# Notebook: a nanobody against an acyl carrier protein

The target is an acyl carrier protein from Burkholderiaceae, shown here as a stretch that may be one domain of it.

Target sequence: MAITTEDVVDVFRRVFRQEIDISLDIPILDSGLKLESLRMMRALIEIQDLLGYELELENAFELFSLSINEFVEKLNTNNPVKTA

Starting nanobody: QVQLVESGGGLVQAGGSLRLSCAASGFISGSSLVWWYRQAPGKEREWVAAINLREGLTWYADSVKGRFTISRDNAKNTVYLQMNSLKPEDTAVYYCNVLVLLSRRNVEEYWGQGTQVTVSA

Modelled complex:
């Protein structure tokens, strides 16, 4: 399924337990989120469940180096079920 | 089943350098992700640097970019943090964290005991 920036922001706020305004246009690593390794993994696991396909979790830091806008675009574009 | 031992901490003057080591005993796969975190007295723990062991890709917090370098030696099961141009605000206990990715949903986390870094003005 396609995800939105709002879906991602909601997951991040809940999983990282932070109620901050998260910029959509800067890298997630630079967003003010307090990045703990397990919380990053839990966030990606929830997002893969929303997408309906499995992510390569070893790429977590590569994904978090994107902005939320880029993250959403990349994951929606890469969805193998989307084209079928 | 994985034990992590940090070393290399100590007292250093501002502008100085230290090299931290995180040595792992036990099996660490190439799919592991390794972090350095730090925690100053009375503050929350914060991430500092990270490395993907498979590809050697690295990431840094803004507060340390250009001063700290994370690297790996897979043959020694060891990750390093080279800290240059140290400032008093870098004073903290530094922790090594390893995530072992056993599967797409099965992750094991290991922490070291920490090593103290003190930077005097």
């Amino acid at each position: 399924m396609a995800i939105t920036t709002e879906d991602v922001v909601d997951v991040f706020r809940r999983v990282f337990r932070q109620e901050i305004d998260i910029s959509l246009d800067i890298p997630i690593l630079d967003s003010g989120l307090k990045l703990e390794s397990l919380r990053m993994m839990r966030a990606l696991i929830e997002i893969q469940d929303l997408l309906g396909y499995e992510l390569e979790l070893e790429n977590a830091f590569e994904l978090f180096s994107l902005s939320i806008n880029e993250f959403v675009e990349k994951l929606n574009t890469n969805n193998p079920v989307k084209t079928a | 089943q994985v034990q992590l031992v940090e070393s290399g901490g100590g007292l250093v003057q501002a502008g100085g350098s230290l090299r931290l080591s995180c040595a792992a005993s036990g099996f660490i796969s190439g799919s592991s992700l390794v972090w350095w975190y730090r925690q100053a007295p009375g503050k929350e723990r914060e991430w500092v640097a990270a490395i993907n062991l498979r590809e050697g890709l690295t990431w840094y917090a803004d507060s340390v970019k250009g001063r700290f370098t994370i690297s790996r030696d897979n043959a020694k099961n060891t990750v390093y943090l080279q800290m240059n141009s140290l400032k008093p605000e870098d004073t903290a206990v530094y922790y090594c964290n390893v995530l072992v990715l056993l599967s797409r949903r099965n992750v094991e986390e290991y922490w070291g005991q920490g090593t103290q870094v003190t930077v005097s003005a």

Structures and outcomes alike were computed, not measured, so every binding effect described here is a prediction.

## CDR3 and CDR1 at the Ser37 to Met41 helix

Trial 1 made one change in the binder's CDR3, Leu99 to Ile. Leu99 lay against the target's Ser37, Leu38 and Met41. Were the binder to take on this change, the predicted result would be an improvement in binding, so Ile99 was carried forward. Ile99 kept all three contacts, and the binder's Leu33 also reached target Met41. Both side chains are nonpolar and similar in size, so the contacts only hint at why.

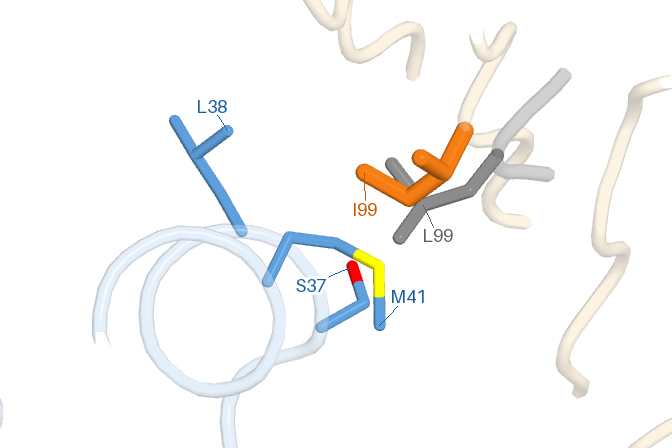
Close-up of Leu99 to Ile with target Ser37, Leu38 and Met41; the old side chain is gray, the new one orange and the target's residues blue. These views use one predicted model apiece and draw its polar contacts as dashes; the text goes by what most predictions agree on, which may be fewer bonds.

Trial 2 paired two changes, Leu33 to Asn in CDR1 and Ile99 to His in CDR3. Leu33 touched target Met41 and Glu58, while Ile99 touched Ser37, Leu38 and Met41. The model said the pair would greatly weaken the interface with the target, and the incumbent stayed. Neither new side chain was placed reliably enough to read its contacts. Losing nonpolar Leu33 or fitting the histidine ring at 99 may have been the problem, but the pair cannot say which.

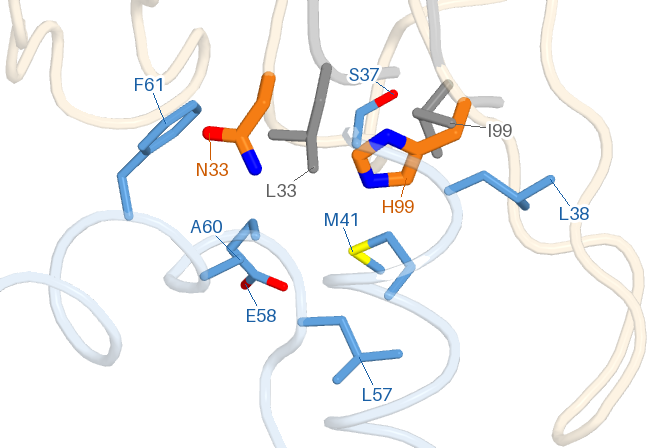
Close-up of Leu33 to Asn and Ile99 to His with target Ser37, Leu38, Met41, Leu57, Glu58, Ala60 and Phe61.

## CDR1 and CDR2 around Glu58 and Glu62

Trial 3 paired Ser31 to Arg in CDR1 with Leu101 to Ile in CDR3. Ser31 had no steady contact with the target; Leu101 rested on target Leu57 and Glu58. Under these changes, the interface was predicted to become stronger, and both were kept. Arg31 formed a salt bridge with target Glu58 and lay against it, while Ile101 held the contacts of its predecessor. The new pairing of opposite charges probably helped, though the two changes were not tested apart.

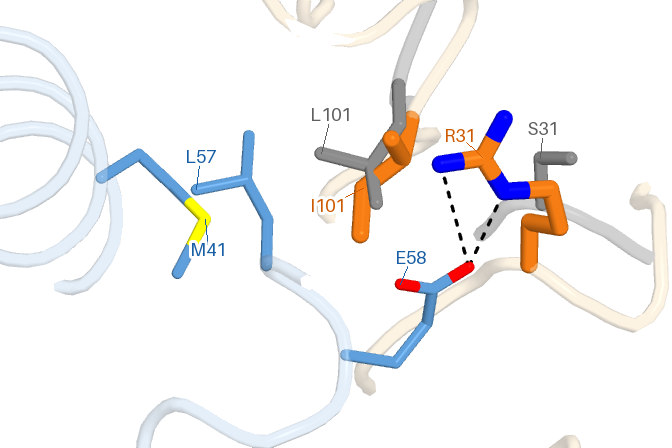
Close-up of Leu101 to Ile and Ser31 to Arg with target Met41, Leu57 and Glu58.

Trial 4 changed CDR2, Glu55 to Asn. Glu55 sat close to target Glu62, negative beside negative. With this change in place, the incumbent was predicted to be outperformed as a binder of the target, and Asn55 joined the design. Asn55 hydrogen-bonded to Glu62, and neighboring Asn52 gained hydrogen bonds to target Asn59 and Glu62, although Leu33 lost Met41. Relief of the charge repulsion is a likely reason.

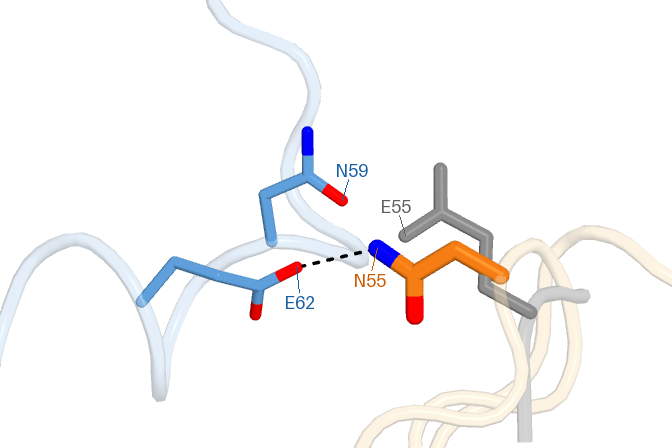
Close-up of Glu55 to Asn with target Asn59 and Glu62.

Trial 5 paired Arg54 to Tyr in CDR2 with Arg104 to Leu in CDR3. Arg54 made salt bridges with target Glu56 and Glu58. Arg104 made one with Asp49, lay against Glu54, and hydrogen-bonded to Gln48 through its own backbone. Were the binder to take on both changes, the predicted result would be a loss of binding; the incumbent stayed. Tyr54 found no steady contact, and Leu104 kept only Glu54. Giving up two positive charges beside acidic residues may explain the loss, but the share of each is unknown.

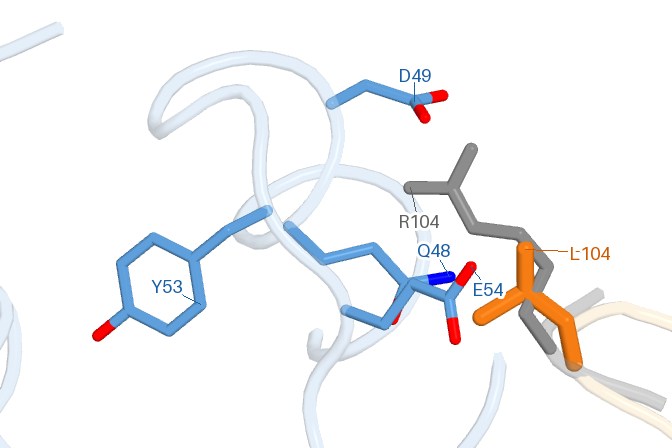
Close-up of Arg104 to Leu with target Gln48, Asp49, Tyr53 and Glu54.

Trial 6 changed Asn52 to Phe in CDR2. The Asn52 side chain hydrogen-bonded to the backbone of target Glu58 and to Asn59 and Glu62. The model said this change would weaken the interface with the target, so Asn52 remained. Phe52 still lay against Glu58 but made none of those hydrogen bonds, and Arg54 lost its salt bridge with Glu56. A phenylalanine side chain cannot replace asparagine's hydrogen bonding, which probably mattered here.

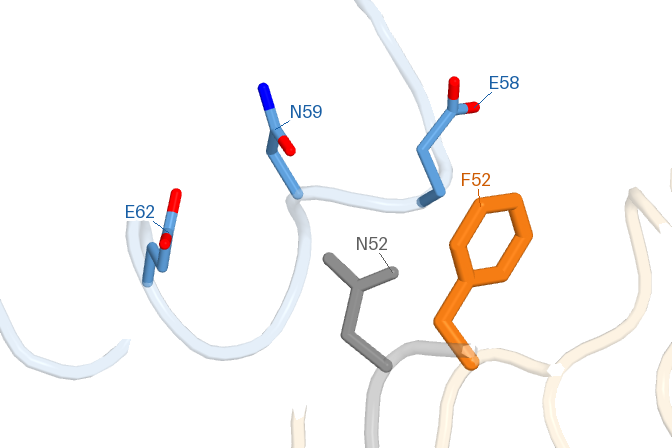
Close-up of Asn52 to Phe with target Glu58, Asn59 and Glu62.

## The CDR1 tryptophan

Trial 7 changed Trp35 to Arg. Trp35 lay against target Ser37, Met40 and Phe61. Under this change, the interface was predicted to become much weaker, and the incumbent stayed. Arg35 hydrogen-bonded to Ser37 and still touched Phe61, but Met40 was lost. A positive charge placed among nonpolar side chains is a plausible cost.

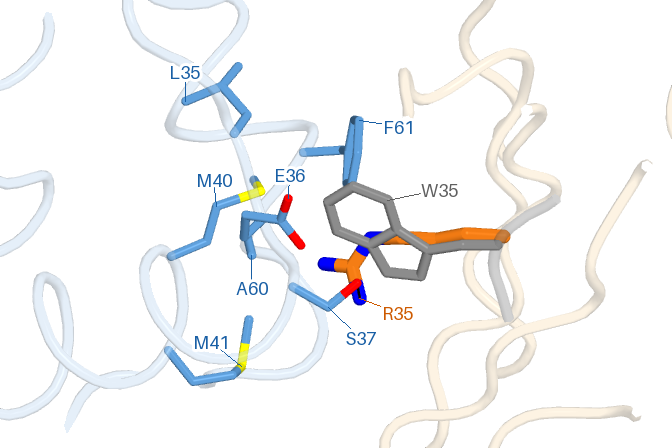
Close-up of Trp35 to Arg with target Leu35, Glu36, Ser37, Met40, Met41, Ala60 and Phe61.

## CDR2, the CDR3 tip and neighboring CDR1

Trial 8 changed Arg54 to Lys in CDR2. Arg54 bridged target Glu56 and Glu58. With Lys54, the incumbent was predicted to be matched as a binder of the target, and it was retained. Lys54 kept the contact and salt bridge with Glu58 but not the one with Glu56. Keeping the positive charge probably preserved most of what this position offers.

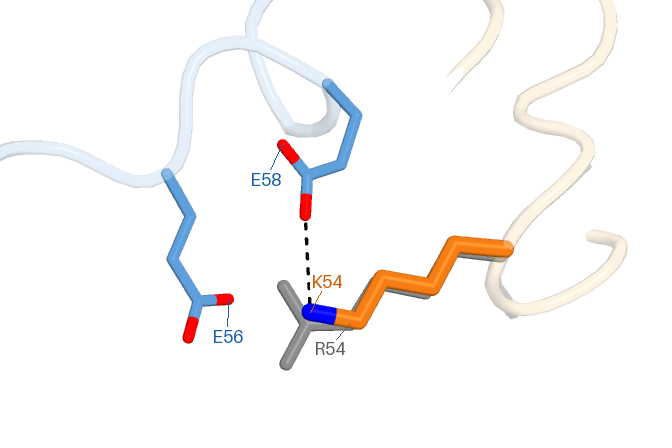
Close-up of Arg54 to Lys with target Glu56 and Glu58.

Trial 9 paired Arg31 to Ser in CDR1 with Asn52 to Leu in CDR2. Arg31 held a salt bridge with target Glu58; Asn52 hydrogen-bonded to the Glu58 backbone, Asn59 and Glu62. Were the binder to take on both, the predicted result would be a large loss of binding, and neither was kept. Ser31 had no steady contact, and Leu52 touched only Glu58. Asn55 also lost its hydrogen bond to Glu62. Losing a charge pair and a hydrogen-bonding side chain together is the likely reason, with the shares unresolved.

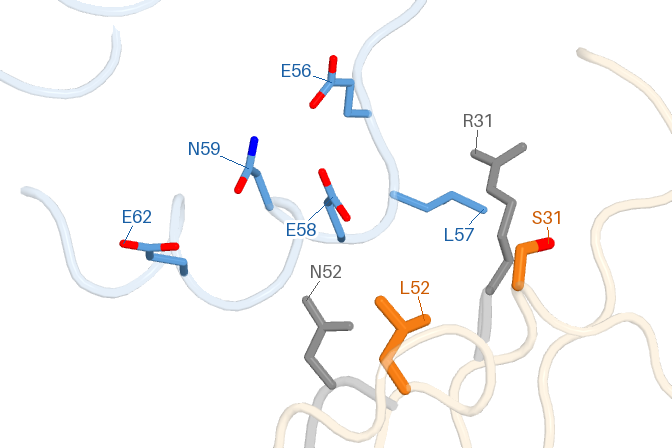
Close-up of Asn52 to Leu and Arg31 to Ser with target Glu56, Leu57, Glu58, Asn59 and Glu62.

Trial 10 changed Ser103 to His in CDR3. Ser103 only grazed target Leu57. The model said this change would leave the interface with the target intact; the incumbent stayed. His103 had no steady contact either, which fits a position that contributes little.

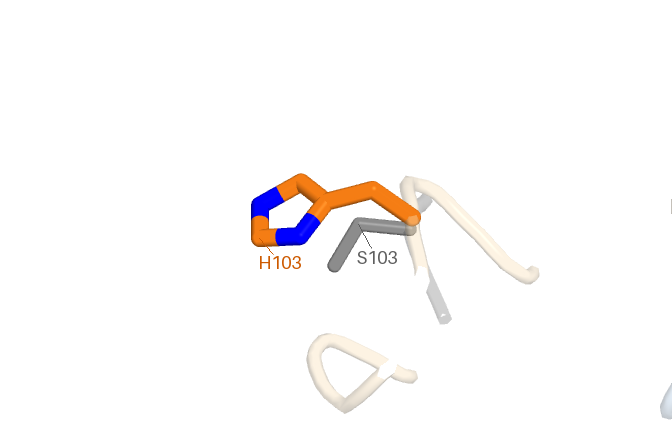
Close-up of Ser103 to His, with no target residue close enough to be drawn.

Trial 11 paired the binder's Leu57 to Asp in CDR2 with Arg104 to Ser in CDR3. Leu57 lay against target Glu62; Arg104 had its salt bridge with Asp49, its contact with Glu54 and its backbone hydrogen bond to Gln48. Under the pair, the interface was predicted to become neither stronger nor weaker, and the incumbent was retained. Asp57 had no steady contact. Ser104 kept the backbone bond and hydrogen-bonded to Glu54, but Asn52 lost its bonds to Asn59 and Glu62. The contacts do not explain why these losses cost so little.

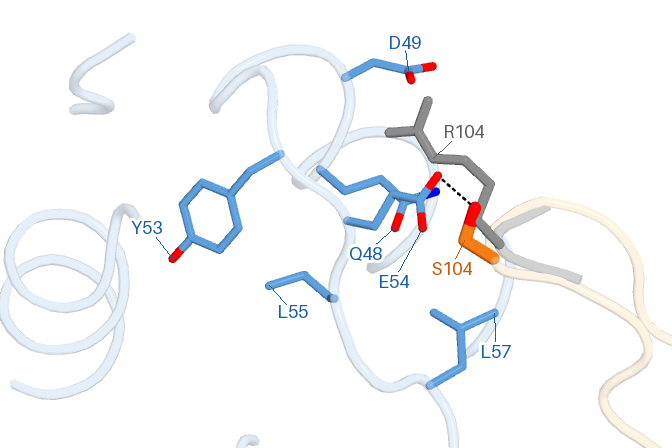
Close-up of Arg104 to Ser with target Gln48, Asp49, Tyr53, Glu54, Leu55 and Leu57.

Trial 12 changed Ser32 to Leu in CDR1. Ser32 made only slight contact with target Glu58. Set against this change, the incumbent was predicted to be the better binder of the target, and it stayed. Leu32 made no steady contact, and Asn52 again lost its hydrogen bonds to Asn59 and Glu62. The larger side chain may have disturbed its surroundings, but the contacts do not settle it.

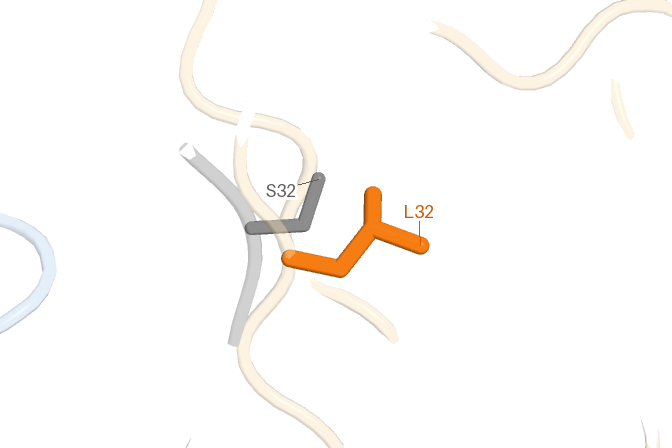
Close-up of Ser32 to Leu, with no target residue close enough to be drawn.

Trial 13 paired Ser32 to Thr with Asn52 to Asp. Ser32 grazed target Glu58, and Asn52 supplied the hydrogen bonds already described. Were the binder to take on both, the predicted result would be a loss of binding; the incumbent stayed. Thr32 had no steady contact, while Asp52 only skimmed Glu58 and Phe61. Arg54 exchanged its Glu58 salt bridge for a hydrogen bond to Asn59. A negative charge at 52, near acidic residues, may be to blame, though Thr32 was not tested alone.

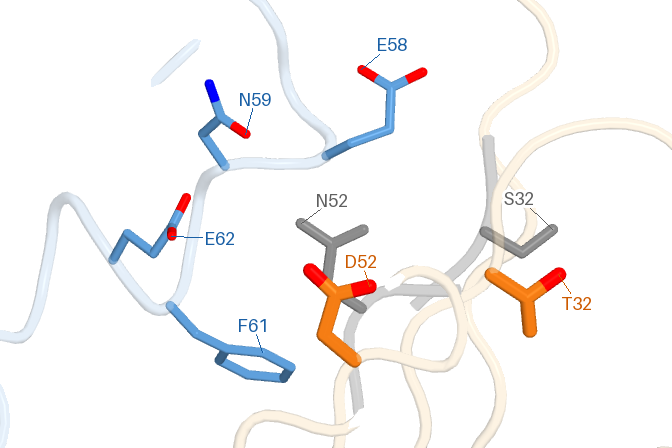
Close-up of Asn52 to Asp and Ser32 to Thr with target Glu58, Asn59, Phe61 and Glu62.

## Trp35 and Asn55

Trial 14 changed Trp35 to Ala. Trp35 touched target Ser37, Met40 and Phe61. The model said this change would leave the interface with the target intact, and Trp35 was retained. Ala35 barely met Ser37 and Phe61. Leu33 gained Phe61 and Tyr37 gained Ser37 and Glu36, while Asn52 and Asn55 lost Glu62. The neighbors' gains may have offset the losses.

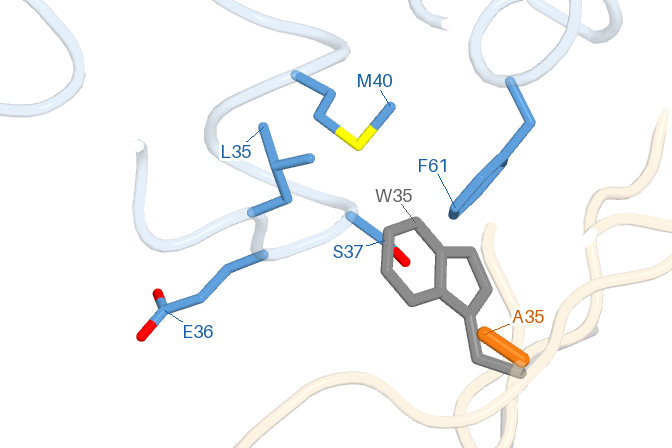
Close-up of Trp35 to Ala with target Leu35, Glu36, Ser37, Met40 and Phe61.

Trial 15 changed Asn55 to Asp in CDR2. Asn55 hydrogen-bonded to target Glu62. Under this change, the interface was predicted to become weaker, so Asn55 remained. Asp55 had no steady contact, and Asn52 lost Asn59 and Glu62. Repulsion between Asp55 and Glu62 is the likely reason.

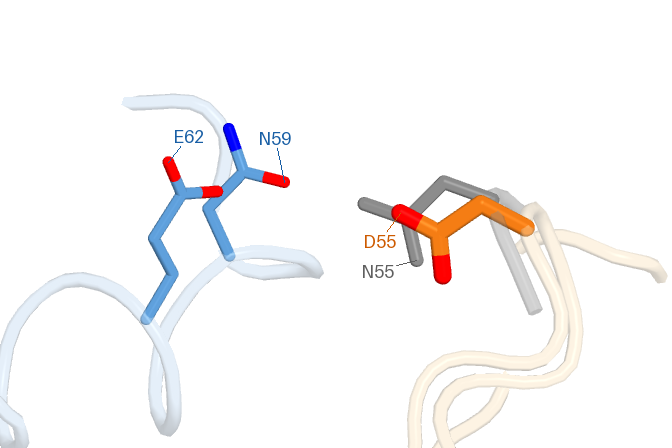
Close-up of Asn55 to Asp with target Asn59 and Glu62.

## CDR3 along the helix

Trial 16 paired Ile99 to Thr with Arg105 to Lys. Ile99 lay against target Ser37, Leu38 and Met41; Arg105 touched Ile45 and formed a salt bridge with Asp49. With both changes, the incumbent was predicted to be outperformed as a binder of the target, and both were carried forward. Thr99 hydrogen-bonded to Ser37, and Lys105 kept the salt bridge. Leu33 gained Phe61, while Asn97 and Glu109 lost their bonds to Ser37. A polar partner for Ser37 may have helped, but the pair leaves this open.

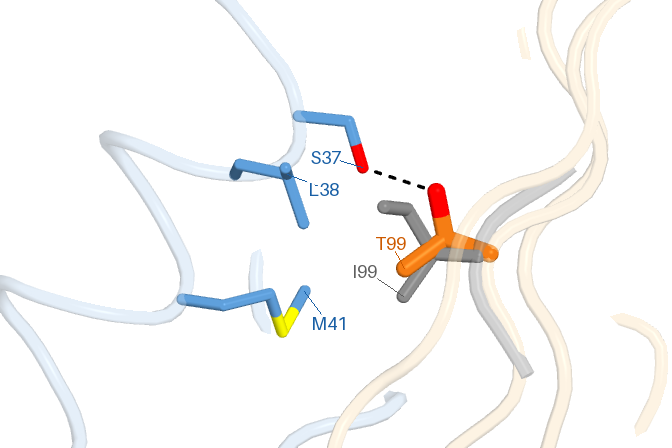
Close-up of Ile99 to Thr with target Ser37, Leu38 and Met41.

Trial 17 paired Lys105 to Arg with Val107 to Ile. Lys105 had its salt bridge with target Asp49, and Val107 lay against Met41. Were the binder to take on both, the predicted result would be no change in binding; the incumbent stayed. Arg105 kept the salt bridge and regained Ile45, and Ile107 still met Met41. Charge and nonpolar character were both conserved, which fits the result.

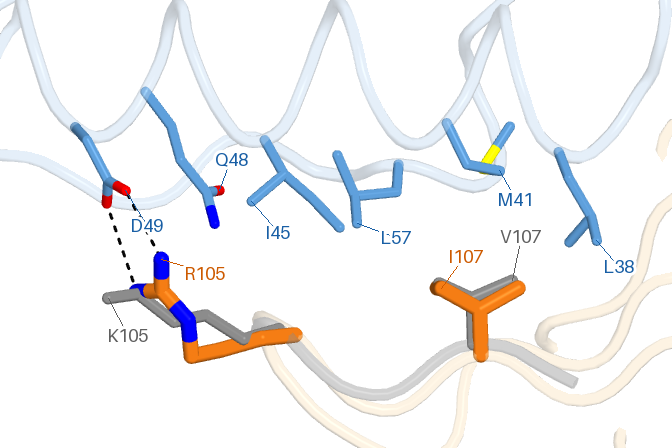
Close-up of Val107 to Ile and Lys105 to Arg with target Leu38, Met41, Ile45, Gln48, Asp49 and Leu57.

The best design was therefore the one from trial 16, predicted to bind far better than the start. It carries Arg31, Asn55, Thr99, Ile101 and Lys105.

Final design: QVQLVESGGGLVQAGGSLRLSCAASGFISGRSLVWWYRQAPGKEREWVAAINLRNGLTWYADSVKGRFTISRDNAKNTVYLQMNSLKPEDTAVYYCNVTVILSRKNVEEYWGQGTQVTVSA

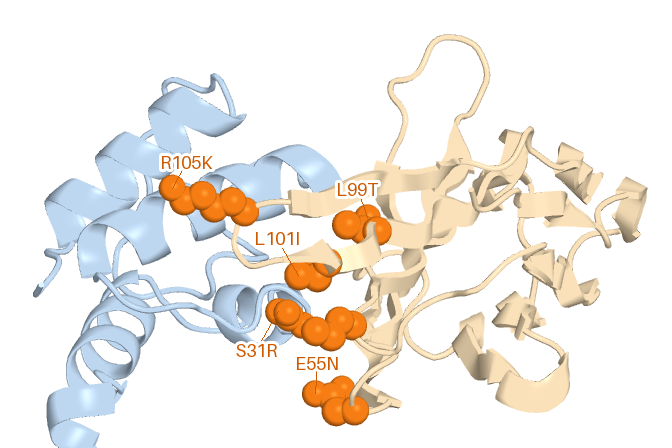
The whole final complex, with the target pale blue, the binder pale orange and the side chains that differ from the start shown as orange spheres.

## What this target wants from a binder

The predictions favor positive charge facing the target's acidic residues. At binder position 54, Arg and Lys were interchangeable opposite Glu58, and at 105 either kept the salt bridge with Asp49. Arg31 also suits Glu58, though it was only ever changed alongside another residue. Position 104 is less clear: Leu appeared in a losing pair, Ser in a neutral one.

Near Glu62, the predictions favor a neutral side chain that can hydrogen-bond. Asn55 surpassed Glu and Asp, each tested alone. Asn52 beat Phe alone, while Leu and Asp there fell short in pairs.

Around Met41 and Phe61, nonpolar residues such as Leu33 and Val107 fit the surface. Position 35 tolerated Ala as well as Trp, but Arg was heavily penalized. Position 99 accepted Ile, and Thr in a winning pair; His appeared only in a pair that failed badly. The main things to avoid are negative charge at 55, and probably at 52, and positive charge at 35.